# Side-chain replacements in a minibinder against a DUF192 protein

The target was a DUF192 domain-containing protein from Spirochaetota.

Target sequence: MDKPNPTLPTLTLTSGSVKVEVEVADEELERNRGLMFRKTLEDGKGMLFVFDKDERVAFWMKNTSLPLSIAYLGADGTIYQILDLVPFSEEARPSERSVRYALEVPQGWFCRVGLGVGSKFEMPLKR

Starting 63-residue minibinder: DELRRERRAFLLAMWQAIQAGAELVGSPIAFEPLGFTEEEIERYRRLAEKYKDRAEFEAAIEQ

In silico complex, binder last:
């Protein structure tokens, strides 16, 4: 039966005074499930997708009811691109360049906290 | 039916990702519950690389 990821290990990402607590999806099965089947996601929470190398990726919203925004990040934590995602959309939404991370948060959160393209998260991961 | 719709939606999303030079996140989980074999997925990946036009790809997967 279709089930969400279990609660994944979390960490806190910081950009200036802004903090977000993220579940870390760093294994293929975790990334592929993402936030599918999740019912809630509070402001200040999200999911960080960690890829094995810089690569172009595409996300979709299959089985995903939460209204989300996604940021595509370089290895140094720089936001290259932000997209608002349509719940349940099966359209692929590709990154415009190679990225090391993707960060999904409640839709509109980046704007609400004053982050945008060019903003940079401190990445605590050793990559 | 719903399975046929889901299989087609996955193939179109995969095609879109391939045209952008990207890997679709969610692909392995999506195709296994949908009943694709590895051989089928590899064939469809080759078709997506071959057909750069959506309508041509759609026609090819309907055969």
């Amino acid at each position: 039966m279709d089930k969400p990821n279990p609660t994944l290990p979390t960490l806190t990402l910081t950009s200036g005074s802004v903090k977000v607590e993220v579940e870390v999806a760093d294994e293929e099965l975790e990334r592929n499930r993402g936030l599918m089947f999740r019912k809630t996601l509070e402001d200040g929470k999200g999911m960080l997708f960690v890829f094995d190398k810089d690569e172009r990726v595409a996300f979709w919203m299959k089985n995903t009811s939460l209204p989300l925004s996604i940021a595509y990040l370089g290895a140094d934590g720089t936001i290259y691109q932000i997209l608002d995602l349509v719940p349940f959309s099966e359209e692929a939404r590709p990154s415009e360049r190679s990225v090391r991370y993707a960060l999904e948060v409640p839709q509109g959160w980046f704007c609400r906290v004053g982050l945008g393209v060019g903003s940079k998260f401190e990445m605590p991961l050793k990559r | 039916d719903e399975l046929r719709r889901e299989r087609r939606a996955f193939l179109l999303a995969m095609w879109q990702a391939i045209q952008a030079g990207a890997e679709l996140v969610g692909s392995p989980i999506a195709f296994e519950p949908l009943g694709f074999t590895e051989e089928e997925i590899e064939r469809y990946r080759r078709l997506a690389e071959k057909y750069k036009d959506r309508a041509e790809f759609e026609a090819a997967i309907e055969q």

The target's site comprised two loop segments, Arg56 to Lys62 and Glu90 to Pro94, a helical stretch from Glu28 to Arg33, and the strand residue Phe51. The binder met it with two helices and their connecting loop. All structures and binding changes described here were computed predictions, not experimental observations.

## 1. p.Ala20Gln and p.Gly21Glu

Binding-wise, the variant with p.Ala20Gln and p.Gly21Glu was predicted to be severely impaired relative to the start. Ala20, ending helix 1, had rested against target Pro94 and hydrogen-bonded through its backbone to target Arg56, which loop residue Gly21 grazed. The variant could not be placed reliably, and neither replacement could be blamed alone.

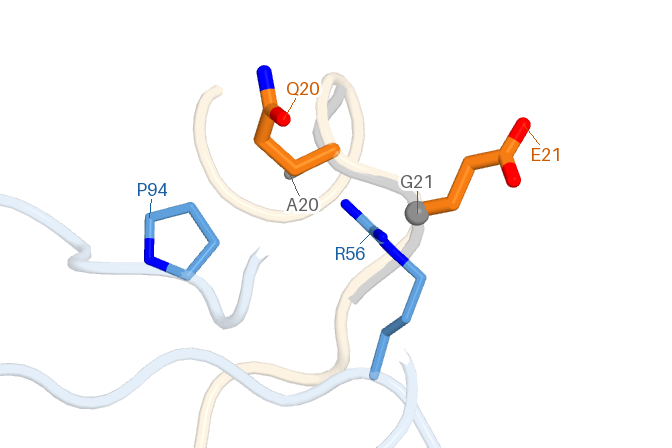
Replacements p.Ala20Gln and p.Gly21Glu, with old side chains gray, new ones orange, and target Arg56 and Pro94 blue. Throughout, dashed lines are the polar contacts of just the one model drawn; the text follows the consensus of the predictions, so the two can differ.

## 2. p.Ala22Trp

Replacement p.Ala22Trp was a large loss for predicted binding. The loop alanine had nestled against target Arg56 and Val57. Tryptophan gave no dependable binding arrangement, suggesting too little room for its rings.

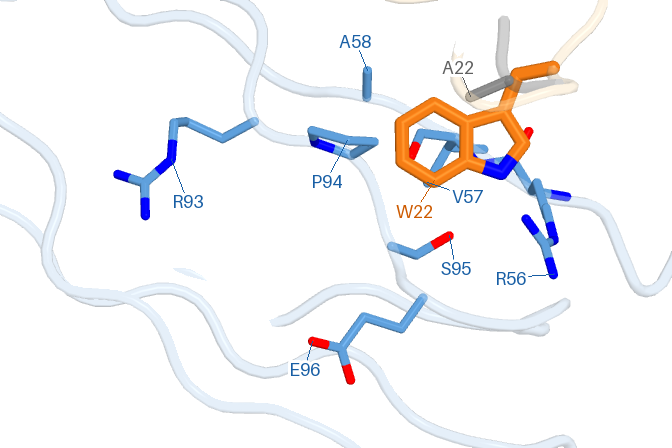
Replacement p.Ala22Trp, overlaid on the earlier pose, near target Arg56, Val57 and Pro94.

## 3. p.Arg5Asp and p.Ser27Asp

As far as binding the target went, p.Arg5Asp with p.Ser27Asp was predicted to be detrimental. Arg5 in helix 1 had formed a salt bridge with target Glu90, despite lying near target Lys62; aspartate kept no lasting contact. Position 27 in helix 2 only brushed target Asn32, before and after. The lost bridge was a plausible but unisolated cause.

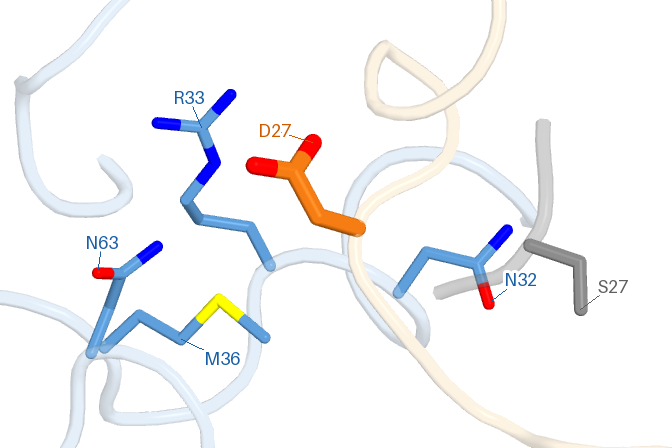
Replacement p.Ser27Asp near target Asn32 and Arg33, with the old binder overlaid on the new pose.

## 4. p.Ala17Trp and p.Ser27Tyr

Modelled binding of the variant with p.Ala17Trp and p.Ser27Tyr was greatly impaired. Ala17 in helix 1 had lightly touched target Ala58 and Ala92, as Ser27 had target Asn32. No reliable complex emerged, so those light contacts may not have signalled room for aromatic rings.

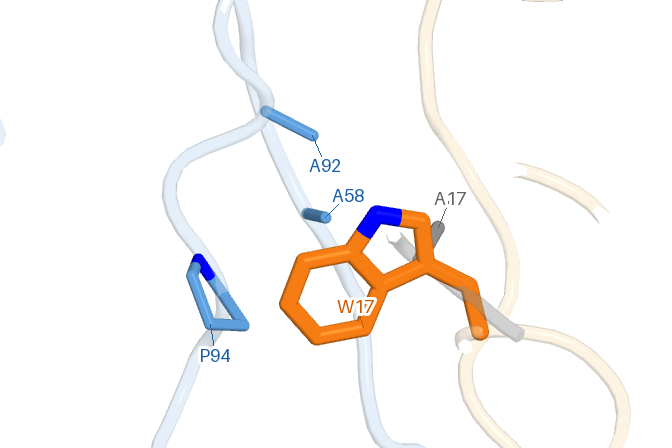
Replacement p.Ala17Trp beside target Ala58, Ala92 and Pro94.

## 5. p.Arg4Glu and p.Phe10Leu

Together, p.Arg4Glu and p.Phe10Leu were a large gain for predicted binding. Within helix 1, position 4 made no persistent target contact in either form, while Leu10 lay against target Trp60 as phenylalanine had. Binder Gln16 gained contact with target Glu91, binder Ile29 exchanged target Arg33 for Glu28, and binder Gly26 and Pro28 released target Asn32.

The smaller leucine may have let the binder settle differently, although a charge effect from Glu4 could not be excluded. This variant replaced the start as the best design so far.

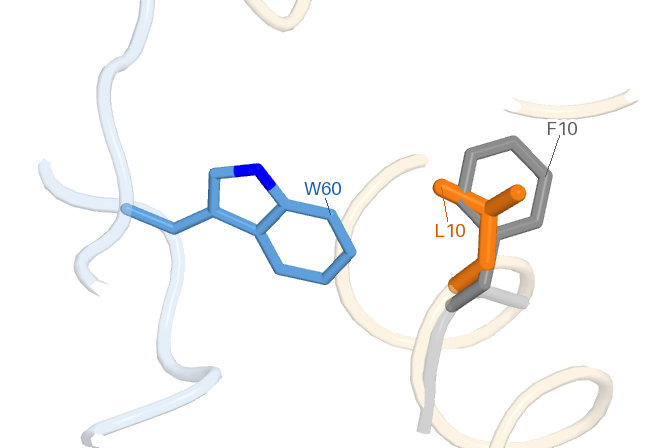
Replacement p.Phe10Leu beside target Trp60.

## 6. p.Gln16Glu and p.Ile29Gly

For binding the target, p.Gln16Glu with p.Ile29Gly was computed to be detrimental. Glu16 in helix 1 kept the hydrogen bond to target Ala92's backbone but lost packing against that residue, and placed a negative charge beside target Glu91. In helix 2, Ile29 had covered target Glu28, Leu29 and Asn32, whereas glycine only skimmed Glu28 and Asn32. Either change could have contributed.

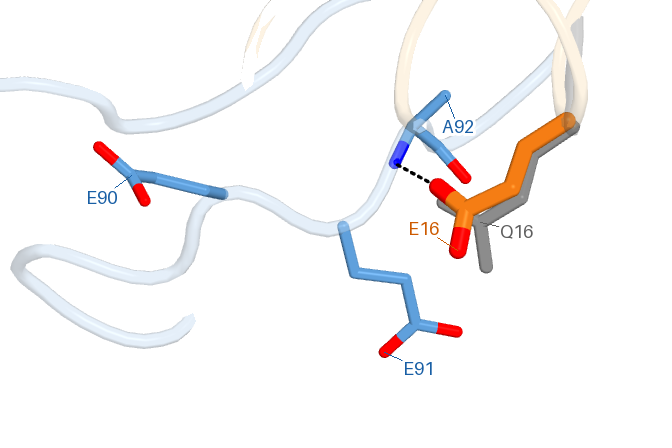
Replacement p.Gln16Glu beside target Glu90, Glu91 and Ala92.

## 7. p.Pro28Lys

Binding-wise, the p.Pro28Lys variant was predicted to be improved. The helix 2 proline had lacked a stable target contact, whereas lysine lay against target Glu28 and formed a salt bridge with it. Binder Gly26 also regained its backbone hydrogen bond to target Asn32. These gains apparently outweighed the new proximity of binder Glu23 to the like-charged target Glu55. Lys28 was carried forward.

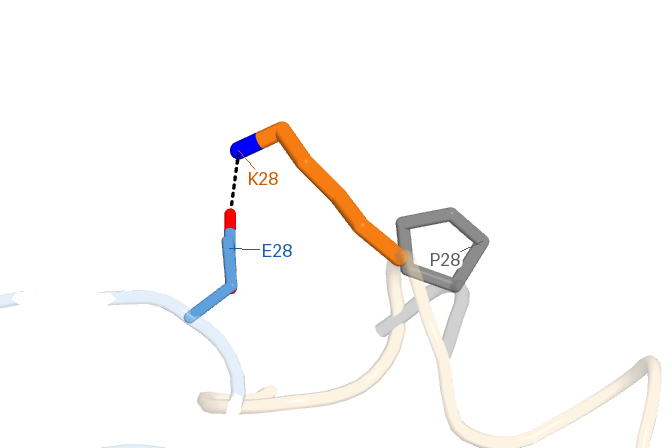
Replacement p.Pro28Lys beside target Glu28.

## 8. p.Pro33Glu

Replacement p.Pro33Glu was a gain for predicted binding. This helix 2 proline had made no lasting target contact, while glutamate formed a salt bridge with target Arg33. Binder Glu23 also no longer sat close to target Glu55. Better charge pairing probably explained the gain, and Glu33 joined the best design so far.

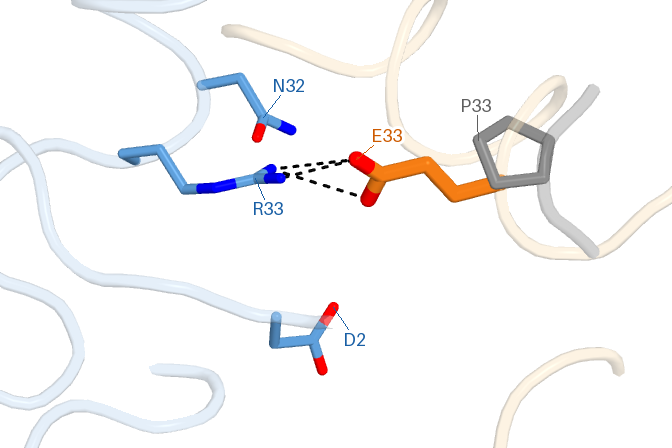
Replacement p.Pro33Glu near target Asp2, Asn32 and Arg33.

## 9. p.Ala22Val

As far as modelled binding went, p.Ala22Val was strongly detrimental. Valine retained contact with target Arg56 and Val57 and added Ala58, but neighbouring binder Glu23 lost its backbone hydrogen bond to Arg56. The branched side chain probably pushed the backbones apart, consistent with the tight space suggested by round 2.

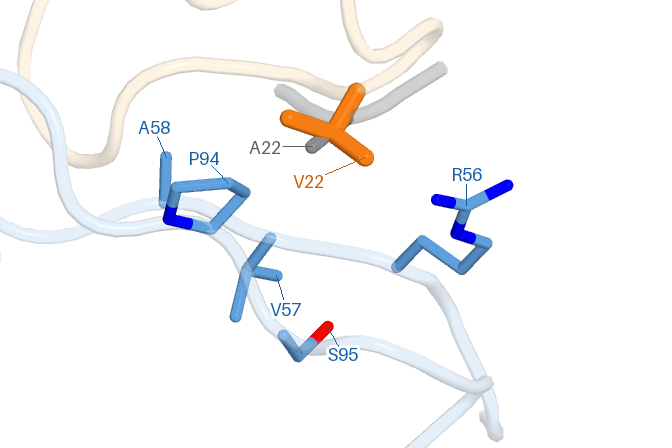
Replacement p.Ala22Val beside target Arg56, Val57 and Ala58.

## 10. p.Leu10Ala and p.Ala13Val

Predicted binding of the variant with p.Leu10Ala and p.Ala13Val was severely impaired. Both helix 1 positions still touched target Trp60, and Val13 also reached target Glu90, Glu91 and Ala92. Despite further new contacts elsewhere, binder Arg5 and Glu6 lost their respective salt bridges to target Glu90 and Lys62, and binder Ala9 left Glu90. Redistributing bulk may have displaced the helix.

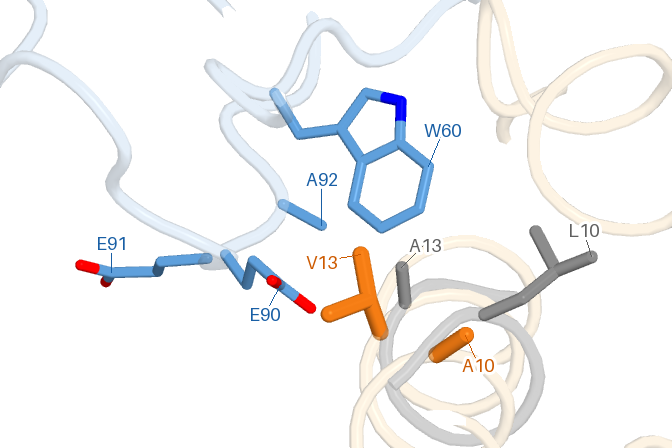
Replacements p.Leu10Ala and p.Ala13Val near target Trp60, Glu90, Glu91 and Ala92.

## 11. p.Leu24Phe

Replacement p.Leu24Phe was a loss for computed binding. The loop leucine had spanned target Ala58 and Trp60; phenylalanine held only Trp60. Binder Lys28 and Ala30 gained contacts, while binder Ile29 lost target Glu28. The flat ring seemingly fitted less well than the branched chain.

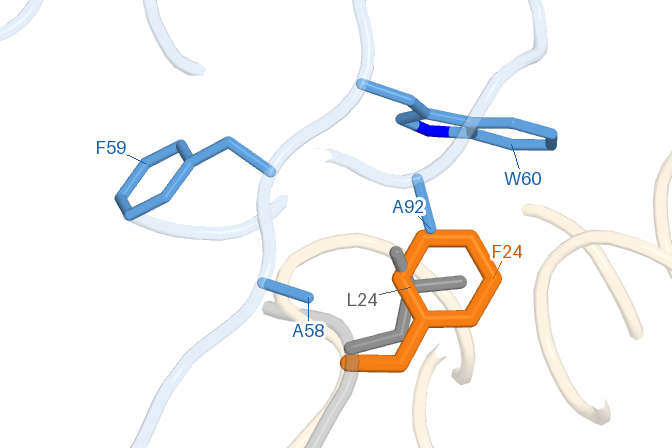
Replacement p.Leu24Phe near target Ala58, Phe59 and Trp60.

## 12. p.Glu6Lys and p.Glu33Thr

For binding the target, p.Glu6Lys with p.Glu33Thr was predicted to be highly detrimental. The glutamates had formed salt bridges with target Lys62 and Arg33, respectively, and neither new residue held a target contact. Losing both charge pairs probably caused the decline, though their shares were unresolved.

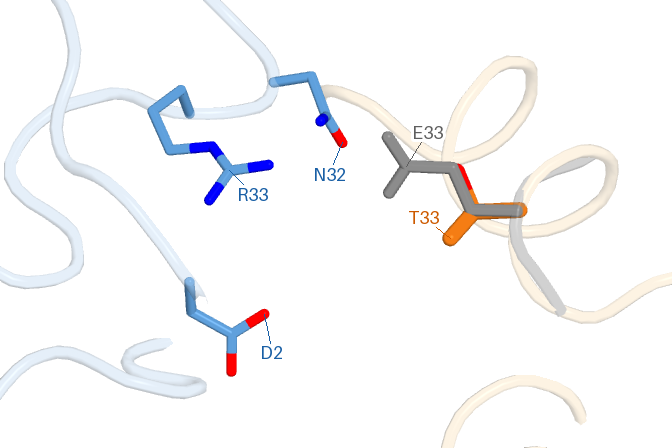
Replacement p.Glu33Thr near target Asp2, Asn32 and Arg33.

## 13. p.Ala9Leu

Binding-wise, the p.Ala9Leu variant was predicted to be greatly impaired. Leucine touched target Glu90 as alanine had, but binder Arg5 lost its salt bridge to that residue and binder Ile29 lost target Glu28. New binder contacts with target Trp60 did not compensate. The larger side chain may have crowded out Arg5.

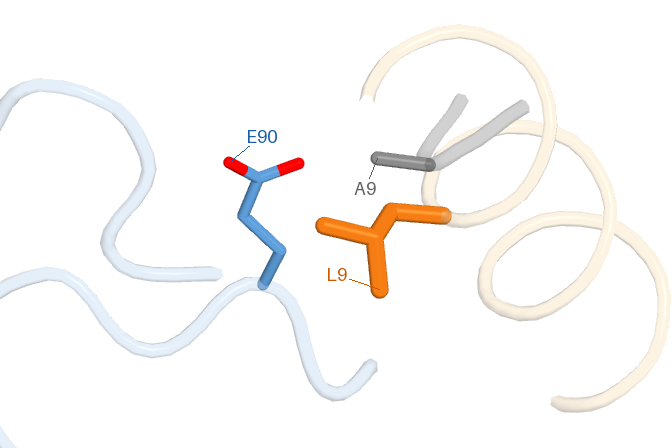
Replacement p.Ala9Leu beside target Glu90.

## 14. p.Val25Tyr

Replacement p.Val25Tyr was a large loss for modelled binding. Tyrosine preserved the loop valine's packing against target Arg31, Phe51, Val57 and Phe59 and its backbone hydrogen bond with Ala58, and added a hydrogen bond to target Glu55. Binder Ile29 lost target Glu28, but the contacts did not readily explain so large a decline.

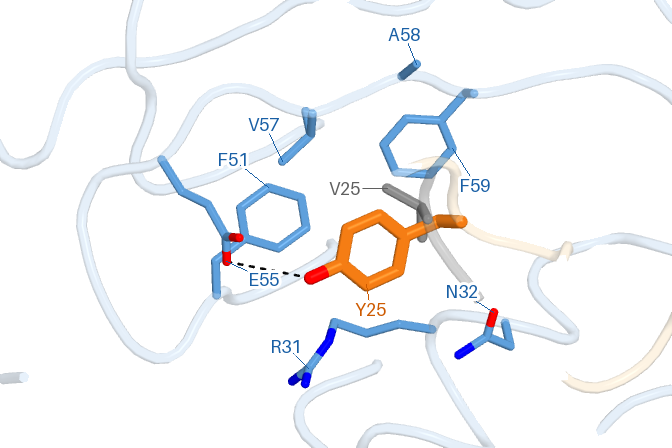
Replacement p.Val25Tyr among target Arg31, Phe51, Glu55, Val57 and Phe59.

## 15. p.Ala9Tyr

As far as predicted binding went, p.Ala9Tyr was strongly detrimental. Tyrosine remained against target Glu90, but binder Arg5 again lost its salt bridge and binder Ile29 its contact with target Glu28. The resemblance to round 13 pointed to size as the problem.

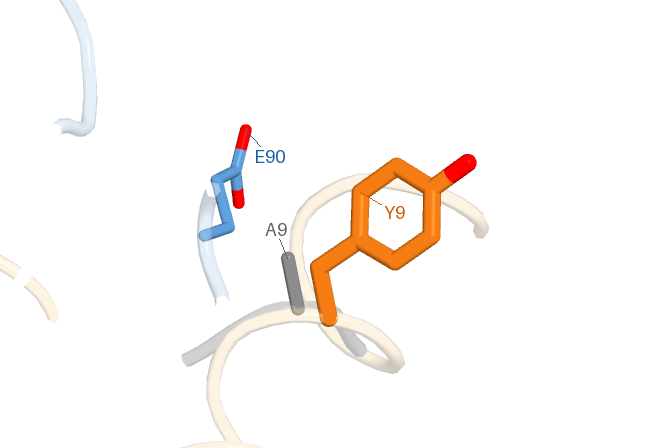
Replacement p.Ala9Tyr beside target Glu90.

## 16. p.Leu24Ser

Computed binding of the p.Leu24Ser variant was severely impaired. Leucine had rested on target Ala58 and Trp60, and with serine the binder found no trustworthy placement. The small polar side chain presumably could not cover this nonpolar patch.

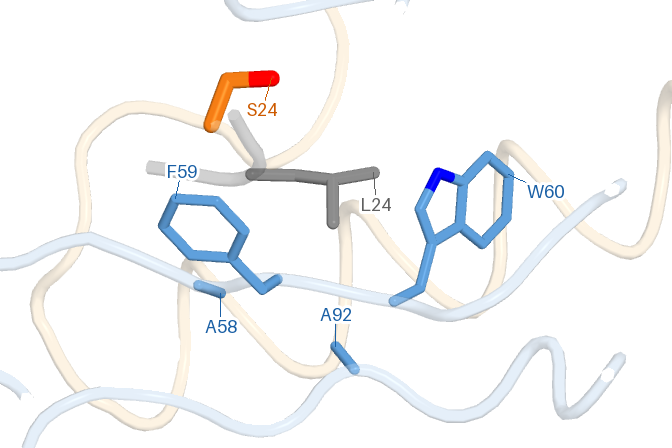
Replacement p.Leu24Ser near target Ala58, Phe59 and Trp60.

## The best design and the target's preferences

The best design overall came from round 8 and carried p.Arg4Glu, p.Phe10Leu, p.Pro28Lys and p.Pro33Glu. Its predicted binding was far better than that of the start, and its interface was modelled with confidence.

Final sequence: DELERERRALLLAMWQAIQAGAELVGSKIAFEELGFTEEEIERYRRLAEKYKDRAEFEAAIEQ

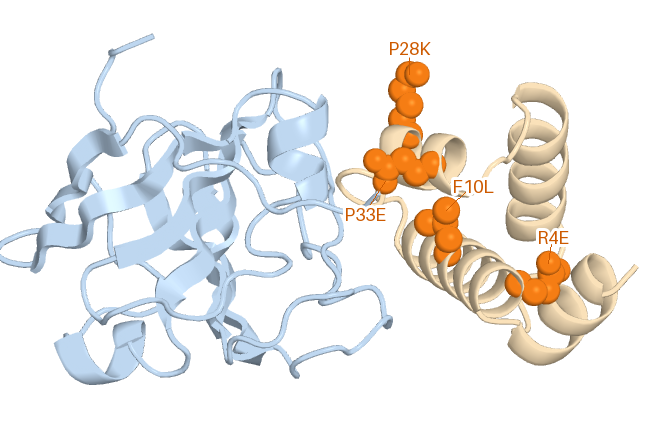
The final complex, with the target pale blue, the binder pale orange, and side chains differing from the start as orange spheres.

The predictions favored a closely fitted binder loop, with Glu23 and Val25 bonded to the backbone of target Arg56 and Ala58. They preferred a small alanine at position 22 and branched nonpolar side chains at 24 and 25: leucine against target Trp60, and valine against target Phe51 and Phe59. In helix 1, they favored alanine at position 9, and Leu10 (introduced with Glu4) alongside Ala13 on target Trp60. Binder Gln16, Ala20 and Ile29 supplied further packing, although none was tested alone.

Around this core, the predictions favored complementary charges: binder Arg5, Glu6 and Glu33 opposite target Glu90, Lys62 and Arg33, respectively. Binder Lys28 also helped, although its bridge to target Glu28 did not persist in the final model. The changes to avoid were added bulk at binder positions 9, 22 and 25, an aromatic or small polar residue at 24, and replacements that added contacts at the expense of existing salt bridges or backbone pairing.